# Reading the interface of a minibinder for an IrrE-like protein

The target was a bacterial IrrE N-terminal-like domain-containing protein, possibly a single domain of it. Its site stretched across several helices and loops, mixing hydrophobic patches with charged side chains. The binder was a 63-residue minibinder with two helices joined by a long loop.

Target sequence: MTTQEKVENWFVPLSTEDLTLKQAHSQLDDFGLEQEDVPLIIQLVENPKFDLPGIDIFHGATNLETHDFIHILLGRGVMIKDEAFVLGFTMGSSNRVTTTEESLFGFITKHVYPKDYRFTDEDLEIFKDAVRLGFISDCQALAKVEYTKYLDWPLNKIRDDIGIEVELLKAYYAIEAKRYPHIKECNRNLVGF

Starting binder: LFEQLSPEGQLFAFRYMNMVLAQILHKLYGDSDDDDDPDRYRKDDFPGLKDDVLHYEEFGDFQ

Co-folded model of the target and the binder:
């Protein structure tokens, strides 16, 4: 199996009970990205040539680790529709969401991103669903959780403690699978139930 | 420049761009102190949404 195939197939299903957050996150260490490439990728994204608005107010790789933890806790991989869901749910979980930020995310990802990585209308439909689900959820603001305390916790204990509503996620993932029966990352998320 | 990355490097950069974009937009436009902002989501905008999702097969076809 190629490194790209491993990345495309990676996720930690919601049904996973006894894996710790640290153990789940370590699965991403094997994806063939060289450590020397990480600084170059950060420099590329923060490079003024990308002209990202407001990039100068952010710092790097620590925030990506938090993003990866949220992927694990929501039981999603790293494919485009996985990203759409995780980003939307995270945005909504803040409980301080505007249609302005939602619409601008959609515009930039659909029209400004590199051609092969632009969001489709279907990707944005999932993103918008996820913003609403995160907003109506009773969980903590996922971007603000201090995950270092949870590194040795089993995943389901973390979900319980921060209030991730697994039954709500399972219900949406079932709807998603019916809507997108031809999309790989939409038809694997209920495995083990 | 982006095209010079491996496919794995491109995916990593894509995920990094997504995270950065979402956080910038939230800081600039989402995290407002103005409770009267007409663009702000309100709980009253989504009555029964959680129940509709939880009982999708029971109450309707969302195809």
């Amino acid at each position: 199996m190629t490194t790209q195939e491993k990345v495309e197939n990676w996720f930690v299903p919601l049904s996973t009970e006894d894996l710790t957050l640290k153990q789940a996150h370590s699965q991403l260490d094997d994806f063939g990205l060289e450590q020397e490439d990480v600084p170059l990728i950060i420099q590329l994204v923060e490079n003024p040539k990308f002209d990202l608005p407001g990039i100068d107010i952010f710092h790097g790789a620590t925030n990506l680790e938090t993003h990866d933890f949220i992927h694990i806790l929501l039981g999603r991989g790293v494919m485009i529709k996985d990203e759409a869901f995780v980003l939307g749910f995270t945005m909504g979980s803040s409980n301080r969401v505007t249609t302005t930020e939602e619409s601008l995310f959609g515009f930039i990802t659909k029209h400004v991103y590199p051609k092969d990585y632009r969001f489709t209308d279907e990707d944005l439909e999932i993103f918008k669903d996820a913003v609403r689900l995160g907003f109506i959820s009773d969980c903590q603001a996922l971007a603000k959780v201090e995950y270092t305390k949870y590194l040795d916790w089993p995943l389901n204990k973390i979900r319980d403690d921060i209030g991730i509503e697994v039954e709500l996620l399972k219900a949406y993932y079932a709807i998603e699978a019916k809507r997108y029966p031809h999309i790989k990352e939409c038809n694997r998320n209920l495995v083990g139930f | 420049l982006f095209e010079q990355l491996s496919p794995e490097g491109q995916l990593f950069a894509f995920r990094y761009m997504n995270m950065v974009l979402a956080q910038i937009l939230h800081k600039l436009y989402g995290d407002s102190d103005d409770d009267d902002d007409p663009d702000r989501y309100r709980k009253d905008d989504f009555p029964g949404l959680k129940d509709d999702v939880l009982h999708y097969e029971e109450f309707g076809d969302f195809q």

Every structure, gain, loss and tie described here was computed rather than measured. Each round altered the running best, initially the starting binder.

## Round 1

Here's what changing tyrosine 16 to histidine and glycine 30 to glutamine did: it lowered predicted affinity. In the binder's first helix, Tyr16 had packed against the target's Ile42, Val45 and Gly60 and hydrogen-bonded to Glu46. The smaller histidine kept only Gly60. Near Gln30, the binder's Tyr29 and Asp31 lost polar links to the target's Thr98 and Arg96, so either change could have been responsible.

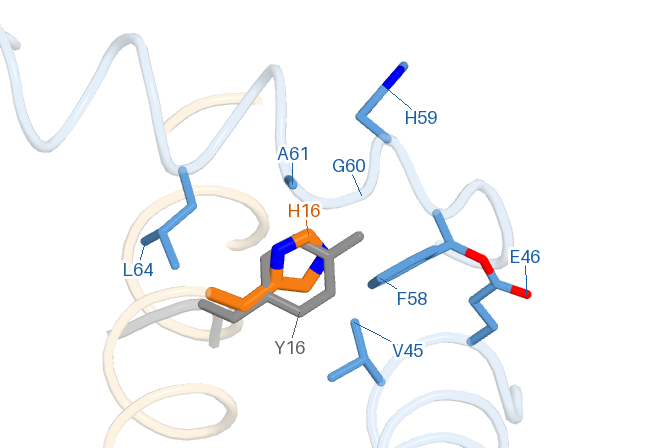
Tyrosine 16 to histidine near the target's Val45, Glu46 and Gly60, with the old side chain gray, the new one orange and target residues blue. In every panel, a dashed line is a polar contact in that particular model; the description keeps to bonds found in a majority of the models.

## Round 2

After changing leucine 11 to glutamine, predicted affinity was about the same. Both side chains rested on the target's Val7, and glutamine added a hydrogen bond to Val78's backbone. The binder's Arg15 lost its salt bridge to the target's Glu83, perhaps offsetting that gain.

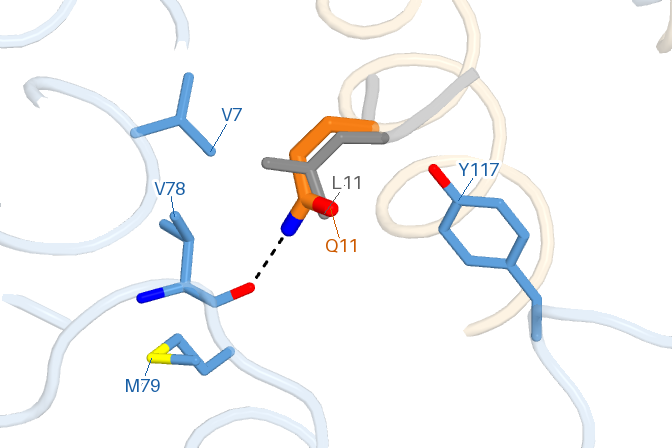
Leucine 11 to glutamine, beside the target's Val7 and Val78.

## Round 3

With phenylalanine 46 changed to leucine, one would expect binding about as tight as the running best's. This loop residue let go of the target's Arg132 but stayed on Phe135 and Ile136. A smaller hydrophobic side chain apparently sufficed here.

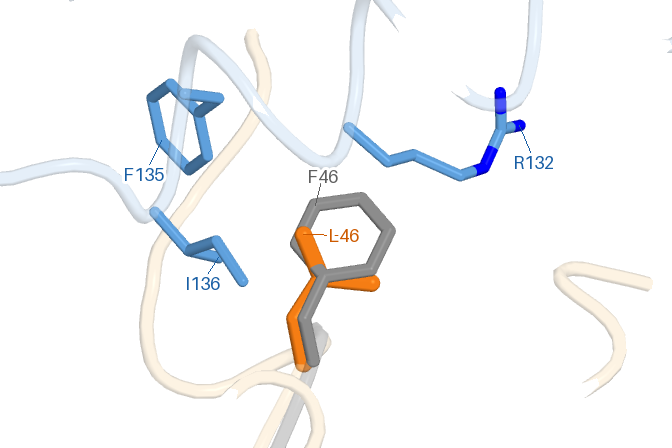
Phenylalanine 46 to leucine, with the target's Arg132, Phe135 and Ile136.

## Round 4

Changing phenylalanine 12 to tyrosine and leucine 25 to phenylalanine lowered predicted affinity. Position 12 kept the target's Leu33, Ile41 and Leu64, while position 25 added Met91 to Glu101, Leu104 and Phe105. The binder's Arg15 lost its hold on Glu83. A hydroxyl among hydrophobic neighbors or a crowded ring might explain the drop, but the contacts did not settle it.

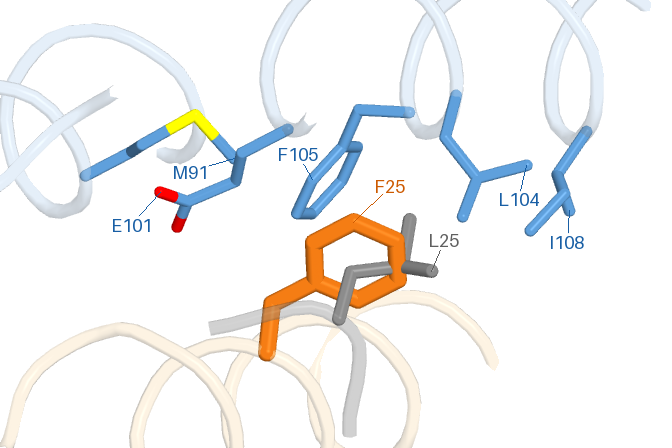
Leucine 25 to phenylalanine, among the target's Met91, Glu101, Leu104 and Phe105.

## Round 5

After changing proline 7 to asparagine, computed affinity was essentially unchanged. At the start of the binder's first helix, either residue only grazed the target's Gln4 and Tyr117, so little seemed to be at stake.

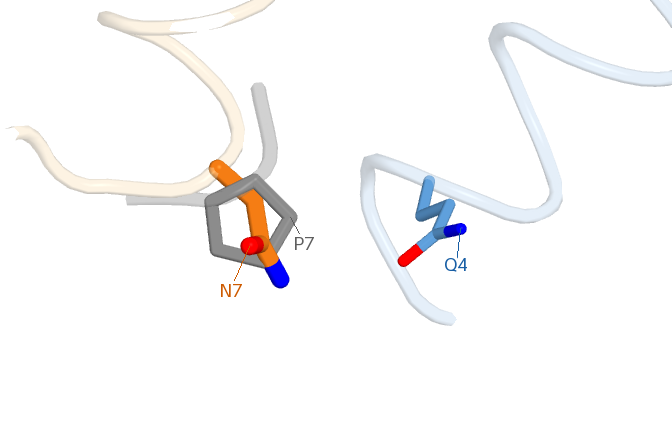
Proline 7 to asparagine, near the target's Gln4.

## Round 6

The variant changing leucine 11 to proline and asparagine 18 to glutamine was expected to bind about as tightly as the running best. Pro11 still touched the target's Val7. Asn18 had hydrogen-bonded to the target's Glu83 and Tyr113, whereas the longer glutamine bonded to Tyr117's backbone and packed on Tyr113 and Phe119. The exchange may have been roughly even.

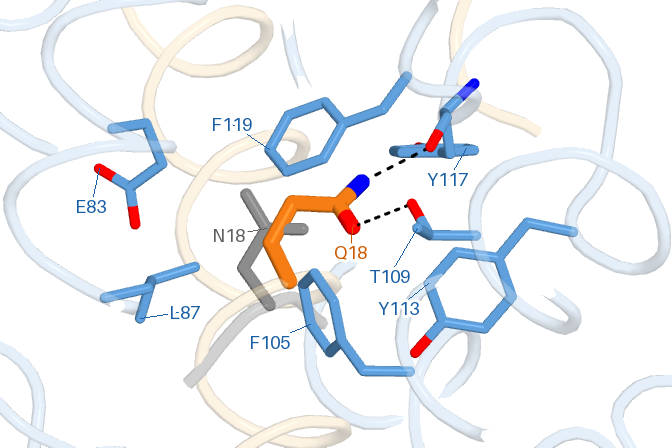
Asparagine 18 to glutamine, with the target's Glu83, Tyr113, Tyr117 and Phe119.

## Round 7

Here's what changing leucine 21 to threonine and isoleucine 24 to glutamate did: it left predicted affinity about level. Thr21 kept the target's Phe105 and Ile108, and replaced packing on Tyr113 with a hydrogen bond. Glu24 kept Ile55 but lost Gly54 and Phe58. The new bond may have compensated for thinner packing.

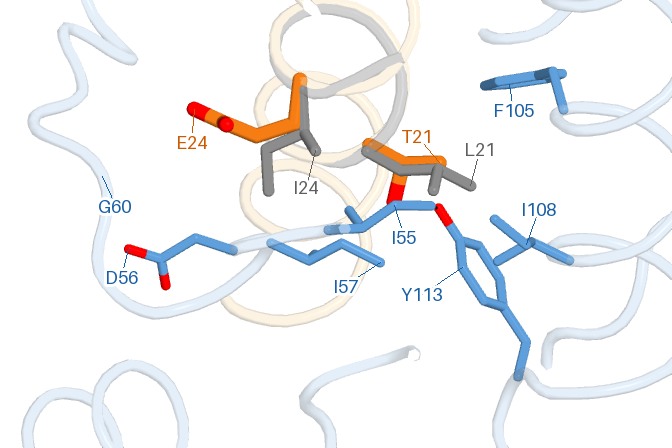
Leucine 21 to threonine and isoleucine 24 to glutamate, near the target's Ile55, Phe105, Ile108 and Tyr113.

## Round 8

After changing arginine 40 to leucine, modelled affinity was about the same. In the binder's long loop, Arg40 had sat close to the target's like-charged Arg96, which leucine packed against instead. Any relief from repulsion may have been cancelled when the binder's Asp31 lost its salt bridge to Arg96.

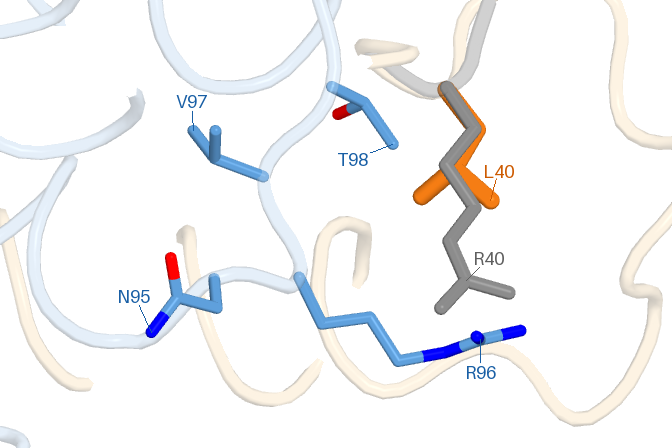
Arginine 40 to leucine, beside the target's Arg96.

## Round 9

With asparagine 18 changed to serine, one would expect tighter binding, and this became the running best. Serine kept hydrogen bonding to the target's Tyr113 but gave up Glu83, Leu87 and Phe119. The binder's Leu11 gained a backbone hydrogen bond with the target's Tyr117. Since the longer glutamine had brought no gain in round 6, a small polar side chain plausibly let the helix settle better.

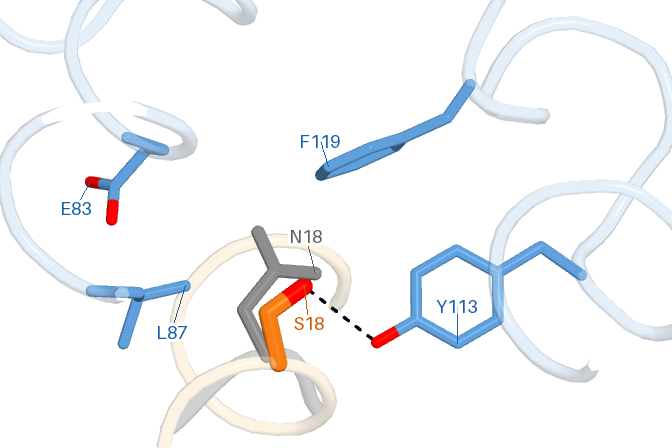
Asparagine 18 to serine, with the target's Glu83, Leu87, Tyr113 and Phe119.

## Round 10

Changing glutamate 8 to leucine and valine 20 to asparagine raised predicted affinity, and both were carried forward. Glu8 had touched the target's Thr3 and hydrogen-bonded to Gln4's backbone; leucine packed on Val7, a natural hydrophobic partner. Val20 had only brushed the target's Val45, and Asn20 found no lasting contact. The new packing was a plausible cause, though neither change was tested alone.

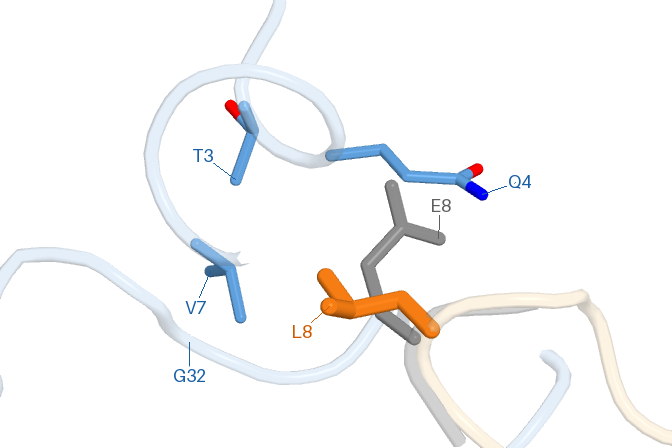
Glutamate 8 to leucine, near the target's Thr3, Gln4 and Val7.

## Round 11

After changing tyrosine 16 to leucine and methionine 17 to tyrosine, predicted affinity held about steady. Position 16, by now resting on the target's Leu64, moved to Phe58. Position 17 traded Pro114 for Ile57, Phe58 and Tyr113. One set of hydrophobic contacts seemed to stand in for another.

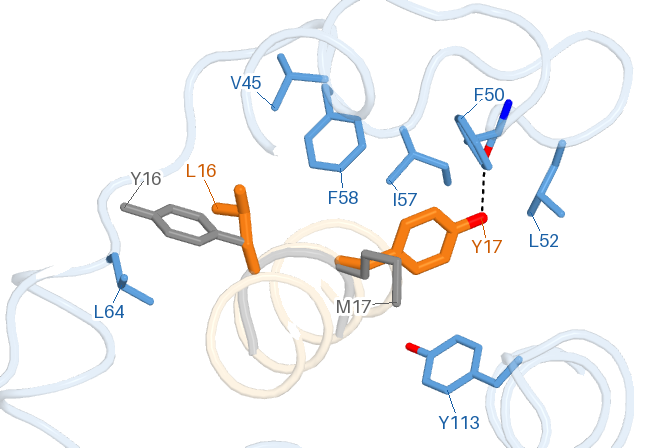
Tyrosine 16 to leucine and methionine 17 to tyrosine, near the target's Ile57, Phe58, Leu64 and Tyr113.

## Round 12

The variant changing asparagine 20 to proline and glutamine 63 to lysine was expected to bind far more weakly. The binder's previously free last residue gained salt bridges to the target's Glu125 and Asp129, though it also approached the like-charged Arg179. Pro20, like Asn20, had no steady partner, but proline cannot donate the backbone hydrogen bond a helix needs. Distortion was a likely explanation, since the nearby Met17 lost the target's Pro114 and Ser18 lost its backbone bond with Tyr113.

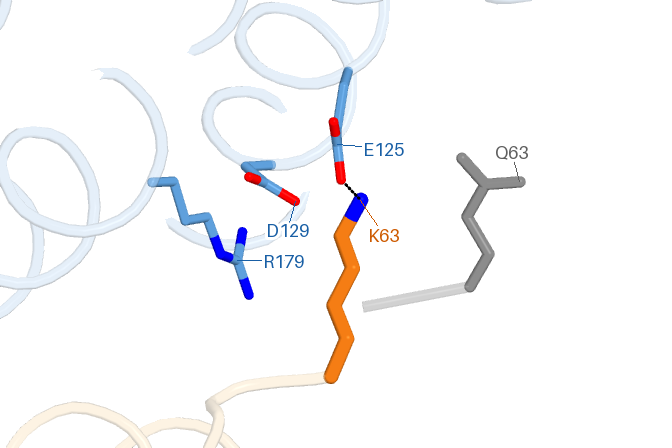
Glutamine 63 to lysine near the target's Glu125, Asp129 and Arg179, with the old binder overlaid on the new pose.

## Round 13

Here's what changing phenylalanine 46 to histidine and phenylalanine 59 to methionine did: it reduced computed affinity. His46 kept the target's Phe135 but lost Arg132 and Ile136. Position 59, in the binder's second helix, had no steady target contact either way. Histidine's polar ring may have suited the patch less well than leucine had, although Met59 could have acted indirectly.

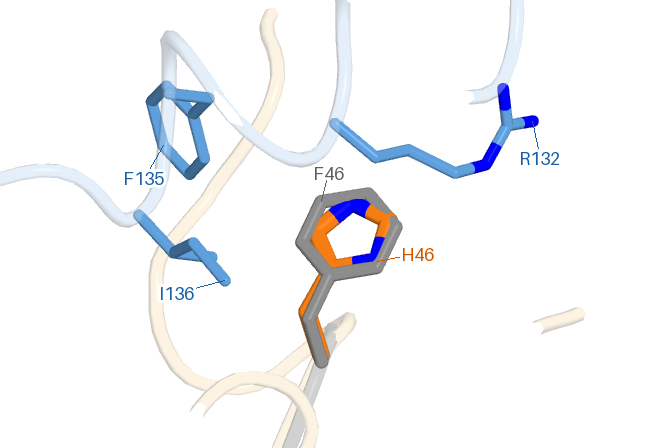
Phenylalanine 46 to histidine, with the target's Arg132, Phe135 and Ile136.

## Round 14

After changing phenylalanine 59 to asparagine, predicted affinity was about the same. Neither side chain engaged the target. That tolerance hinted that His46 had been the costlier change in round 13.

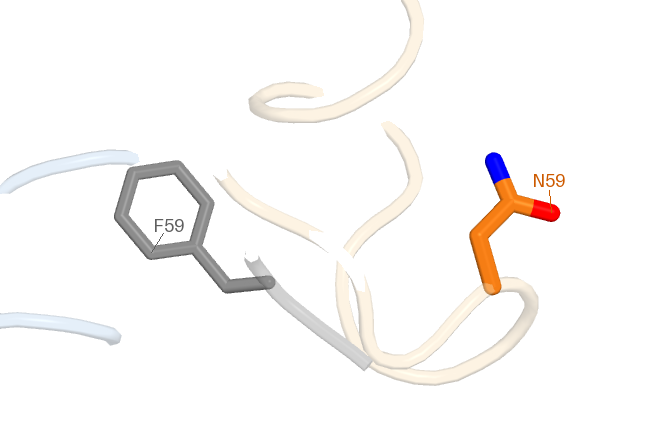
Phenylalanine 59 to asparagine, with the old binder overlaid on the new pose and no target residue close enough to draw.

## Round 15

With leucine 1 changed to glycine and aspartate 37 to asparagine, one would expect tighter binding, and the pair joined the running best. The binder's first residue had packed on the target's Leu40, Gln43 and Leu44, but glycine merely skimmed Leu44. Loop position 37 only grazed the target's Thr98, before and after. These contacts did not explain the gain. Removing a charge from the binder's acidic loop may have helped it settle, as its Gly30 gained a backbone hydrogen bond with the target's Glu101.

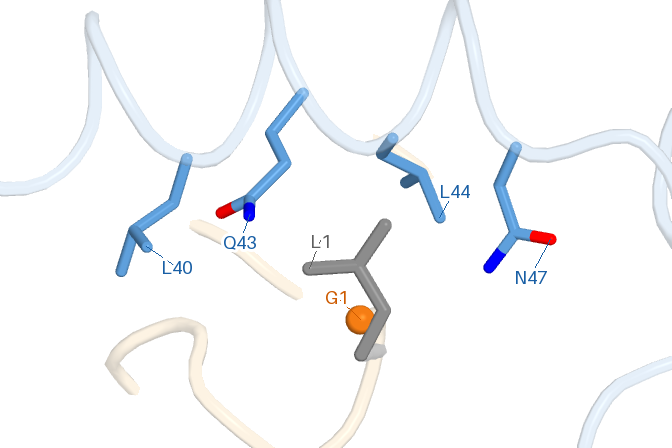
Leucine 1 to glycine, near the target's Leu40, Gln43 and Leu44.

## Round 16

Changing phenylalanine 46 to leucine and leucine 49 to glutamate lowered predicted affinity. Position 46 kept the target's Phe135 and lost Arg132. In the binder's second helix, Leu49 had covered the target's Ile136, which Glu49 abandoned, as did the neighboring Lys50. Leu46 alone had been tolerated in an earlier design, so placing a charge by this hydrophobic patch was the likelier culprit.

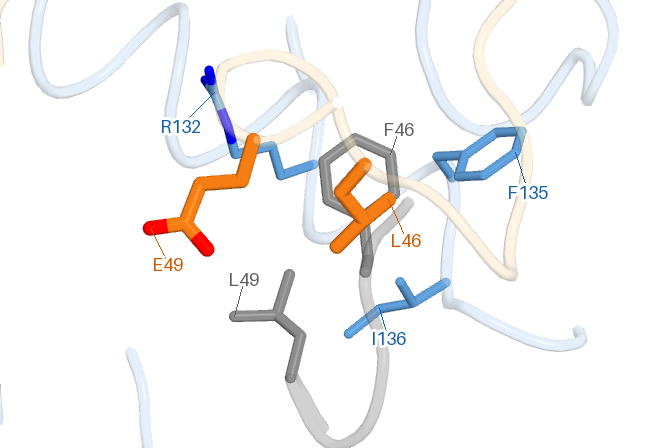
Phenylalanine 46 to leucine and leucine 49 to glutamate, with the target's Arg132, Phe135 and Ile136.

## The best design

The best design came from round 15 and was predicted to bind far better than the start, with a confidently modelled interface. It carried leucine 1 to glycine, glutamate 8 to leucine, asparagine 18 to serine, valine 20 to asparagine and aspartate 37 to asparagine.

Final binder: GFEQLSPLGQLFAFRYMSMNLAQILHKLYGDSDDDDNPDRYRKDDFPGLKDDVLHYEEFGDFQ

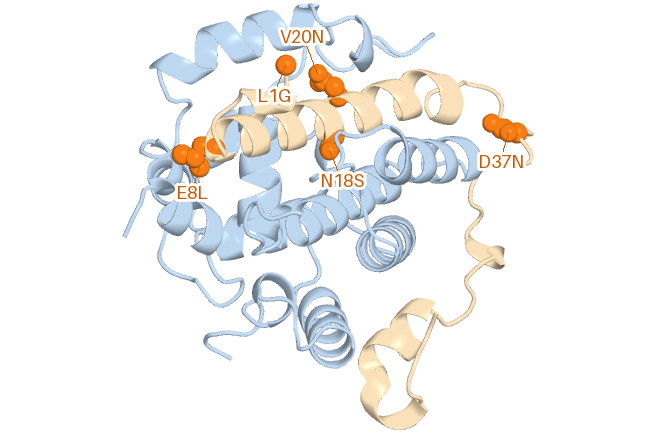
The final complex, with the target pale blue, the binder pale orange and side chains differing from the start as orange spheres.

## What this target wants

Along the binder's first helix, the predictions favored a small polar residue at 18, bonded to the target's Tyr113, the only improvement made by a lone change. Leu8 against the target's Val7 and Asn20, which ended up bonded to Ile57's backbone, were favored as a pair, as were Gly1 and Asn37. The binder's Phe12, Phe14 and Leu25 supplied hydrophobic packing, while Arg15 paired with the target's Asp68 and Glu83.

Farther along, the binder's Tyr41 lay against the target's Val97 to Thr99 and Phe135, and Lys50 paired with Asp138 and Glu165, though neither was varied. The predictions favored hydrophobic residues at binder positions 46 and 49, over the target's Phe135 and Ile136. Binder positions 7, 11 and 59 looked more forgiving.

The changes to avoid all came in pairs, so blame remained an inference. Chief among them was proline at 20, in mid-helix. The predictions also leaned against histidine at 46, glutamate at 49, histidine at 16 with glutamine at 30, and tyrosine at 12 with phenylalanine at 25.